# Substitutions in a nanobody against a Selenomonas PF13711 domain protein

The target is a PF13711 domain protein from Selenomonas: MVKSLPTWGELFGYRLFFWSNENDEPVHIHVCKGVPTPNATKIWIPPTGNPIVAHNHSGIPTKDLNRLLKGIAANKESIVYSWYQHFGRL

The starting nanobody, numbered sequentially like the target: QVQLQESGGGLVQPGGSLRLSCAASGRTSGIYLMSWFRQAPGKEREFVAVALVLSGNTFYADSVQGRFTVSRDDAKNTVYLQMNSLKPEDTAVYYCAILKPAGPLYYKAYWGQGTQVTVSS

Predicted complex (target, then binder):
């Protein structure tokens, strides 16, 4: 089982976090309410443009998901820094 | 492509100061962040400091907080590391790194060759 790494933070009552998996995936962040689960919603953080929903298997309601996407976009630099800080890719 | 060249390393006594420079040349557009890492003999490379390009925010490793300051000169495409109150445990090769876009979804890190800092009496 992949363990969660440090929480980046919280937005609108949702926890934003990374898994400990060190695959060569593009930068992304997971979103959940409460305890992280394997189906936690996954959001790509591309270098240009808006965040992209990879999947929403945890079923975050559309209204909340839209607010989360805006919040993630506003915090993009901090999220990308945290990704590379935790995975040692800086 | 982008190239990084560090300078400013040297030998200094405990309590002294040094200022490191890292000049970026070549394809410097799109730099997302500029950072410093260090590696002491027999140890893994560790994060020291970062400057985020868009916001201007800076962050530091706990071990250097309050003693080191990272800054940028946009006109020269250069990032600096001001190191004050140096201790023997700061002895390391210091590396500059930058993060740039690499296609639609990826980022790529570029690294300099390193500059030696030695703190000893």

Nothing here was measured: all structures and effects on binding are model predictions.

1. In the binder, CDR1's Tyr32 lies against target Lys76, Glu77 and Val80, and CDR3's Leu105 against target Pro26. Is the Tyr32Leu, Leu105Trp variant expected to keep, gain or lose binding? Prediction: likely to gain, and it becomes the working design. Leu32 gives up Lys76, while Trp105 extends to target Trp44 and Ile52. The broad indole plausibly covers more hydrophobic surface, though either substitution could be responsible.

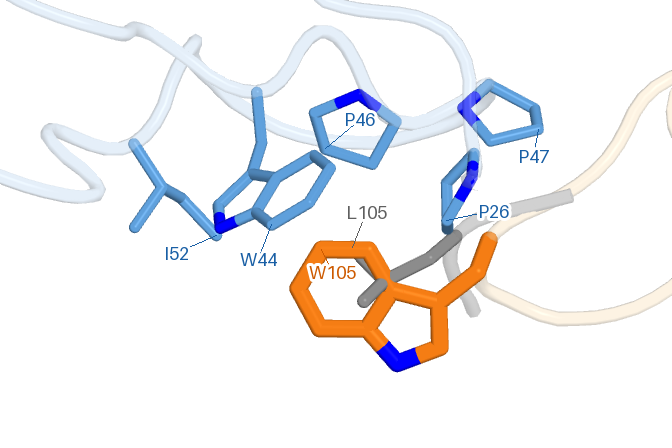
Leu105Trp near target Pro26, Trp44 and Ile52, with the old side chain gray, the new one orange and target residues blue. Dashes in these pictures mark polar contacts in a single prediction; the description keeps to bonds found in a majority of the models.

2. CDR2's Ser55 hydrogen-bonds to target Glu77 through backbone and side chain, and CDR3's Gly103 grazes target Pro47. Do Ser55Arg and Gly103Met compromise recognition? Prediction: yes, severely, and both are discarded. Arg55 hydrogen-bonds to target Asn75 and the Ala74 backbone but keeps only its backbone bond to Glu77. Met103 adds no contact. Losing serine's short bond or glycine's flexibility may be the cost.

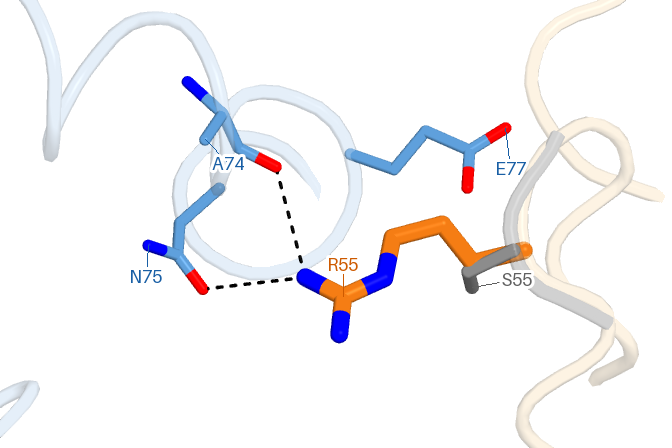
Ser55Arg with target Ala74, Asn75 and Glu77.

3. CDR3's Tyr106 hydrogen-bonds to the target's Asp24 backbone and rests on its Pro26. Would Tyr106Lys help or hurt the interaction? Prediction: hurt, so tyrosine stays. Lysine loses both contacts and only brushes target Pro47. A positive charge alone is apparently not enough beside this acidic loop.

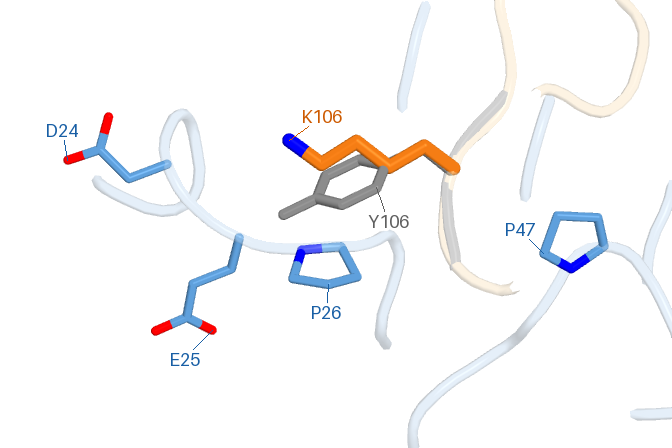
Tyr106Lys with target Asp24, Glu25, Pro26 and Pro47.

4. CDR3's Tyr107 nestles among target Val27, Pro47, Val80 and Tyr84, hydrogen-bonding to the backbone of Ile45 and Pro46. Should Tyr107Leu keep, gain or lose binding? Prediction: likely to lose a great deal, and it is dropped. Leucine retains only Pro47, and binder Leu32 and Phe47 lose contacts with the target helix. Tyrosine seems to anchor the interface with both ring and hydroxyl.

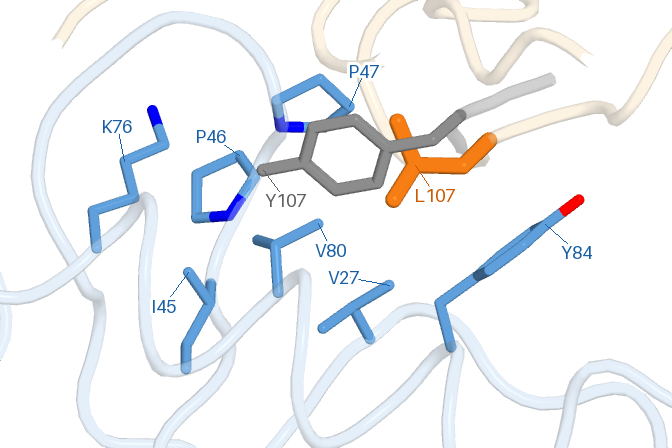
Tyr107Leu among target Val27, Ile45, Pro46, Pro47, Val80 and Tyr84.

5. In CDR2, Val50 touches target Tyr81, while Leu54 leans on target Glu77 and bonds to it through the backbone. Do Val50Tyr and Leu54Arg compromise recognition? Prediction: yes, badly, and neither is kept. The old contacts persist, and Arg54 adds hydrogen bonds to the backbone of target Ala73 and Ala74. Contacts do not explain the loss, though tyrosine may crowd valine's space.

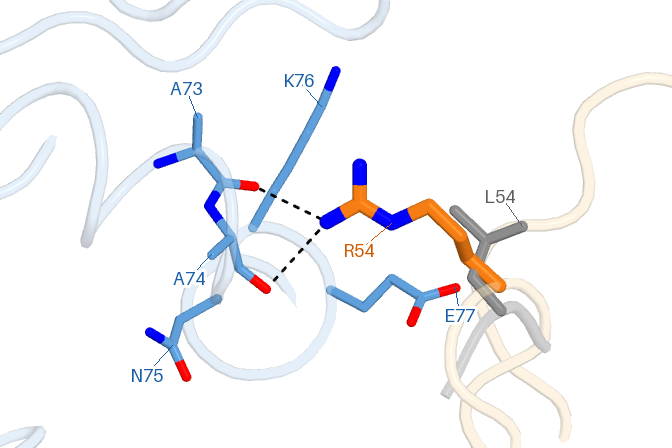
Leu54Arg beside target Ala73, Ala74 and Glu77.

6. Would Leu54Pro, replacing that same binder contact with target Glu77, help or hurt? Prediction: hurt, so the working design stands. Proline still touches Glu77 but has no amide hydrogen to donate. Its backbone bond disappears, as does that of neighboring binder Val53, suggesting that CDR2 needs its backbone to hold this glutamate.

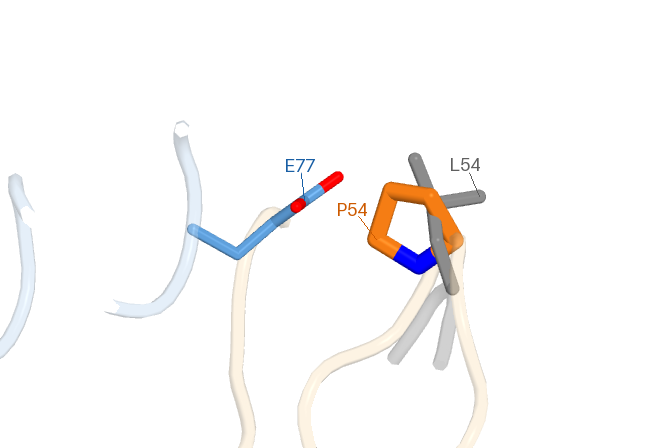
Leu54Pro beside target Glu77.

7. CDR1's Ser35 has no stable target contact, while binder Tyr107 bridges the target's Ile45–Pro47 loop and Val80 helix. Will Ser35Phe with Tyr107Lys keep, gain or lose binding? Prediction: likely to lose heavily, and the pair is rejected. The model cannot place the binder reliably. Losing the tyrosine anchor would fit step 4, but Phe35 may contribute.

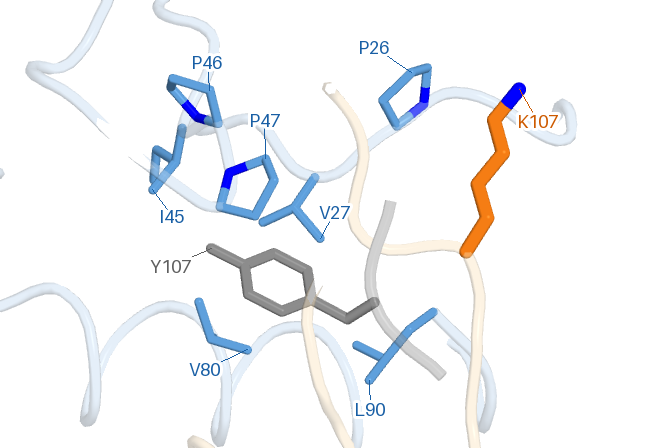
Tyr107Lys with target Val27, Ile45, Pro46, Pro47 and Val80.

8. CDR3's Ala102 makes no lasting contact with the target. Does Ala102Gly compromise recognition? Prediction: no, recognition improves, and Gly102 joins the working design. Glycine makes no steady contact either, but binder Pro101 now meets target Thr48, and binder Tyr107 rests against target Pro46. Extra backbone freedom probably lets CDR3 settle more closely.

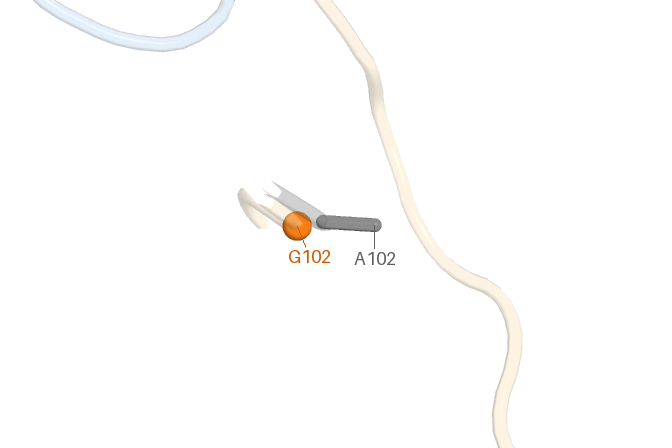
Ala102Gly, with no target residue near enough to draw.

9. CDR2's Leu52 sits against target Glu77 and Ser78. Would Leu52Phe help or hurt? Prediction: hurt, and leucine is retained. The ring adds target Tyr81, and binder Trp105 gains target Pro46. However, binder Phe47, Phe59 and Pro101 lose target Gln85, Tyr81 and Thr48, respectively. The larger side chain may displace its neighbors.

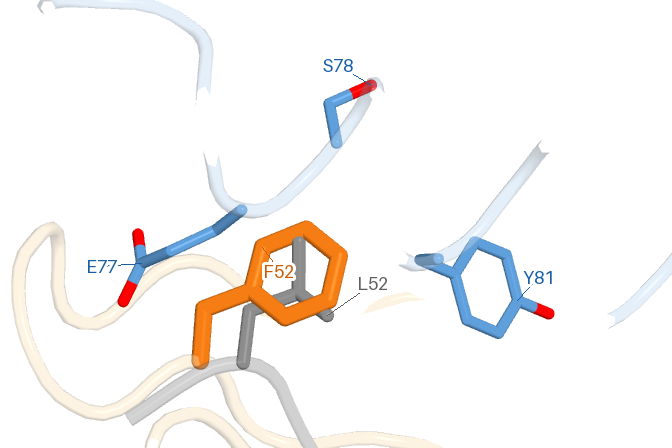
Leu52Phe with target Glu77, Ser78 and Tyr81.

10. CDR3's Leu99 contacts target Tyr84 and Leu90, and its Tyr106 holds the target's Asp24 backbone and Pro26. Is the Leu99Ile, Tyr106Arg variant expected to keep, gain or lose binding? Prediction: likely to gain, and both are carried forward. Ile99 adds target Val80. Arg106 keeps tyrosine's contacts, forms a salt bridge with Asp24 and bonds to the Leu90 backbone, despite the like charge of target Arg89 nearby. Some contacts shift elsewhere, with binder Tyr107 gaining Leu90 as Phe37 and Ala109 release it. Arginine's flat guanidinium may bridge where lysine could not, but Ile99 could share the credit.

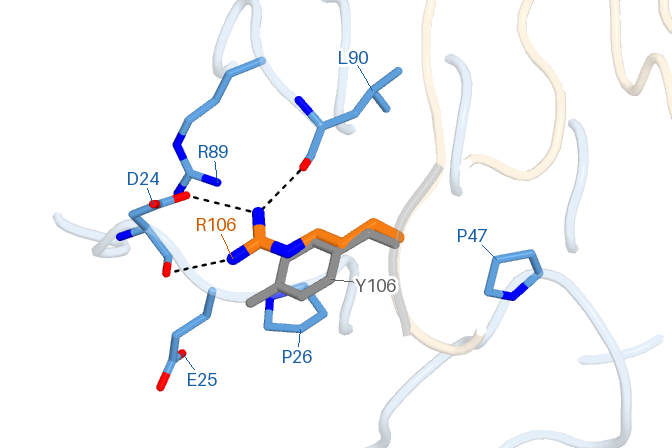
Tyr106Arg with target Asp24, Pro26, Arg89 and Leu90.

11. Binder Leu54 still meets target Glu77 through side chain and backbone. Does Leu54Arg alone compromise recognition? Prediction: no, recognition is essentially unaffected, and leucine stays. Arginine preserves both interactions without forming a salt bridge, while binder Leu32 shifts from Glu77 to target Lys76. The backbone seems to matter most here, which casts suspicion on Val50Tyr in step 5, although the background has changed.

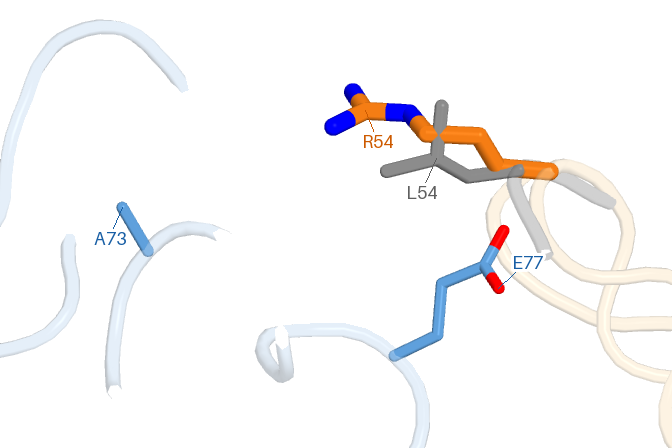
Leu54Arg near target Ala73 and Glu77.

12. Binder Leu54 adjoins target Glu77, and CDR3's Pro101 rests on target Pro47. Would Leu54His with Pro101Tyr help or hurt? Prediction: hurt considerably, so both are set aside. His54 keeps leucine's contacts. Tyr101 adds target Thr48 and a bond to the Pro47 backbone, but binder Trp105 loses target Pro26. Removing proline may reshape CDR3, though histidine is not cleared.

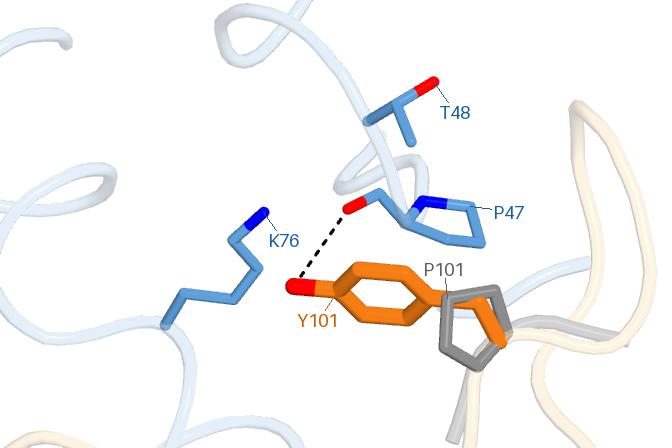
Pro101Tyr with target Pro47, Thr48 and Lys76.

13. Binder Val50 touches target Tyr81, and CDR3's Ala109 skims target Tyr84 and Leu90. Should Val50Met with Ala109Val keep, gain or lose binding? Prediction: likely to lose substantially, leaving the working design unchanged. Met50 keeps Tyr81 and Val109 presses against Tyr84, but binder Phe47 loses target Gln85. Added bulk at either site might nudge the helix away.

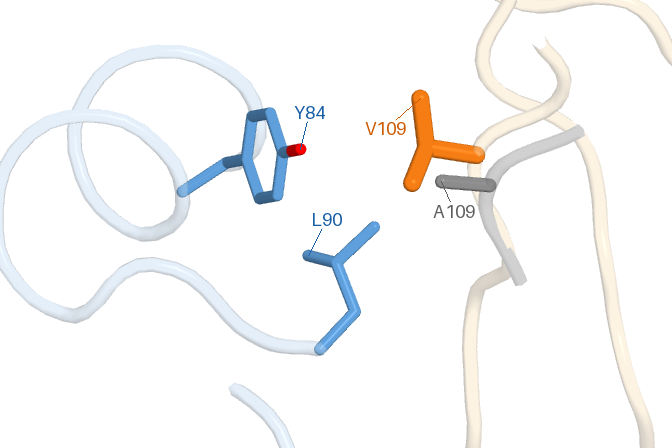
Ala109Val beside target Tyr84 and Leu90.

14. CDR3's Lys108 only grazes target Leu90, while binder Val50 meets target Tyr81. Do Val50Ile and Lys108Ile compromise recognition? Prediction: yes, sharply, and neither is adopted. Both isoleucines repeat the old contacts and binder Ala109 gains target Tyr84, but binder Phe47 again loses target Gln85. Position 50 may have little spare room, although losing a soluble lysine could also matter.

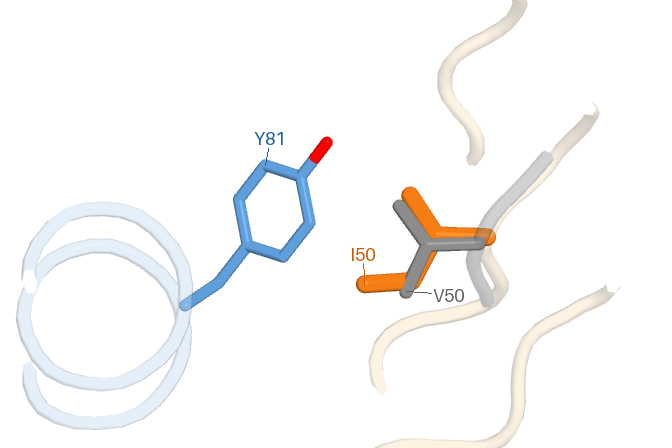
Val50Ile beside target Tyr81.

15. In CDR1, Leu32 contacts target Glu77 and Val80, and Leu33 contacts target Tyr81. Would Leu32Ile with Leu33Phe help or hurt? Prediction: hurt, so both leucines remain. Ile32 hardly reaches its partners. Phe33 adds Val80, but binder Phe47, Leu52 and Trp111 lose target Tyr81, Ser78 and Tyr84, respectively. The pair apparently fits the helix less snugly.

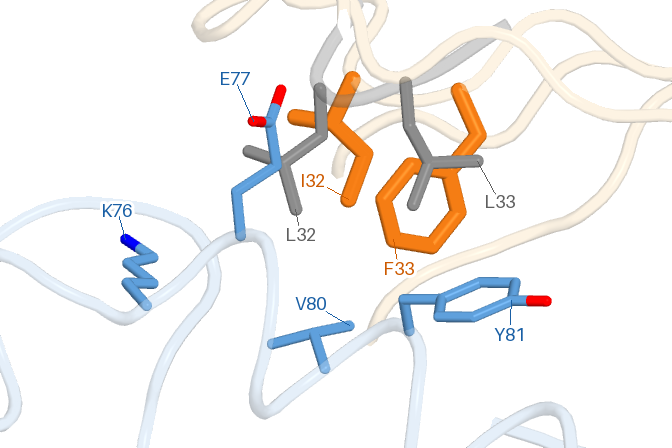
Leu32Ile and Leu33Phe with target Lys76, Glu77, Val80 and Tyr81.

16. CDR2's Val53 makes a backbone bond to target Glu77, and binder Tyr107 holds the target's Ile45–Pro47 loop, Val27, Val80 and Leu90. Will Val53Tyr with Tyr107Val keep, gain or lose binding? Prediction: likely to lose greatly, and both are discarded. No trustworthy binding arrangement emerges. Valine lacks tyrosine's reach and hydroxyl, a plausible cause, though Tyr53 is not tested separately.

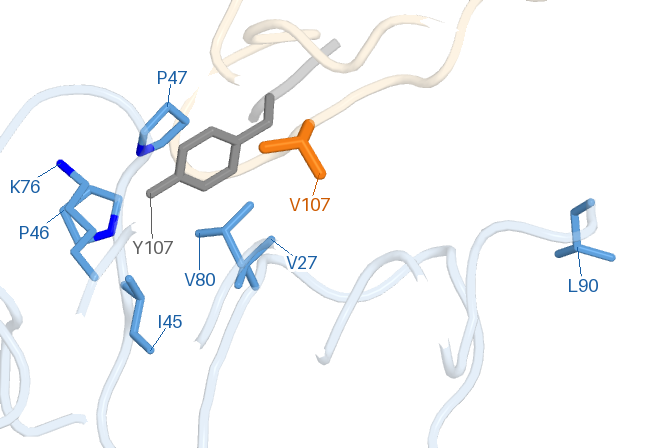
Tyr107Val among target Val27, Ile45, Pro46, Pro47, Val80 and Leu90.

17. Binder Gly103 brushes target Pro47, while binder Arg106 engages target Asp24, Pro26 and Leu90. Do Gly103Phe and Arg106Tyr compromise recognition? Prediction: yes, severely, so the working design stays. Phe103 gains nothing, and Tyr106 keeps only Pro26, although binder Leu33 picks up target Val80. The lost salt bridge and hydrogen bonds may explain this, as may replacing the flexible glycine.

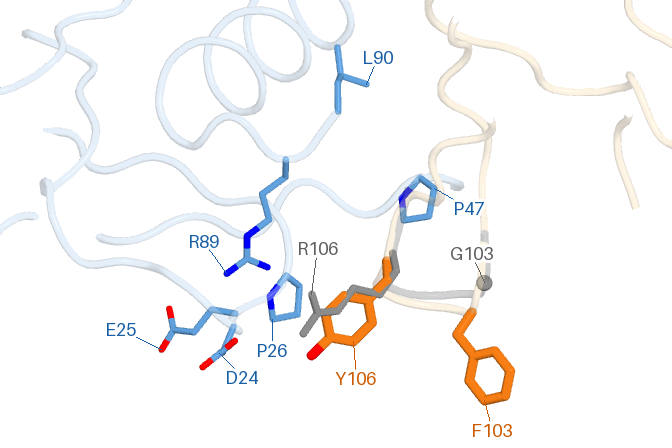
Arg106Tyr and Gly103Phe with target Asp24, Pro26, Pro47, Arg89 and Leu90.

The best design comes from step 10 and carries Tyr32Leu, Leu99Ile, Ala102Gly, Leu105Trp and Tyr106Arg. It is predicted to bind far better than the start, with a confidently modelled interface: QVQLQESGGGLVQPGGSLRLSCAASGRTSGILLMSWFRQAPGKEREFVAVALVLSGNTFYADSVQGRFTVSRDDAKNTVYLQMNSLKPEDTAVYYCAIIKPGGPWRYKAYWGQGTQVTVSS

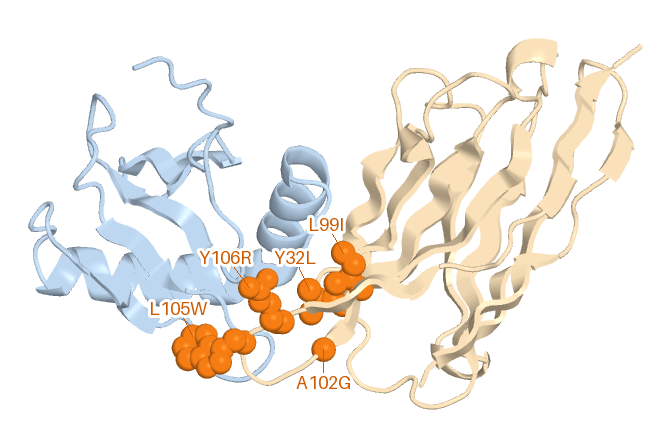
The final complex, with the target pale blue, the binder pale orange and substituted side chains as orange spheres.

The predictions favor a CDR3 built around Tyr107, its ring among hydrophobic target residues and its hydroxyl available to the Ile45–Pro46 backbone. Beside it, they favor a broad aromatic at 105 for target Pro26, Trp44 and Ile52, arginine at 106 for target Asp24, and isoleucine at 99 for target Val80, Tyr84 and Leu90, though each arrived with another substitution. Glycine at 102 helps on its own.

Along the target helix, they favor an intact binder backbone at 53–55, plus Ser55's hydroxyl, to hold Glu77. Modest aliphatic side chains suit binder positions 32, 33, 50 and 52, with framework Phe47 and Trp111 completing the contact.

The predictions argue against replacing Tyr107, or placing lysine at 106, proline at 54 or phenylalanine at 52. Enlarging Val50 or Gly103 and replacing Pro101 also look risky, although these were only tried in pairs. New contacts often fail to pay when existing ones are disturbed.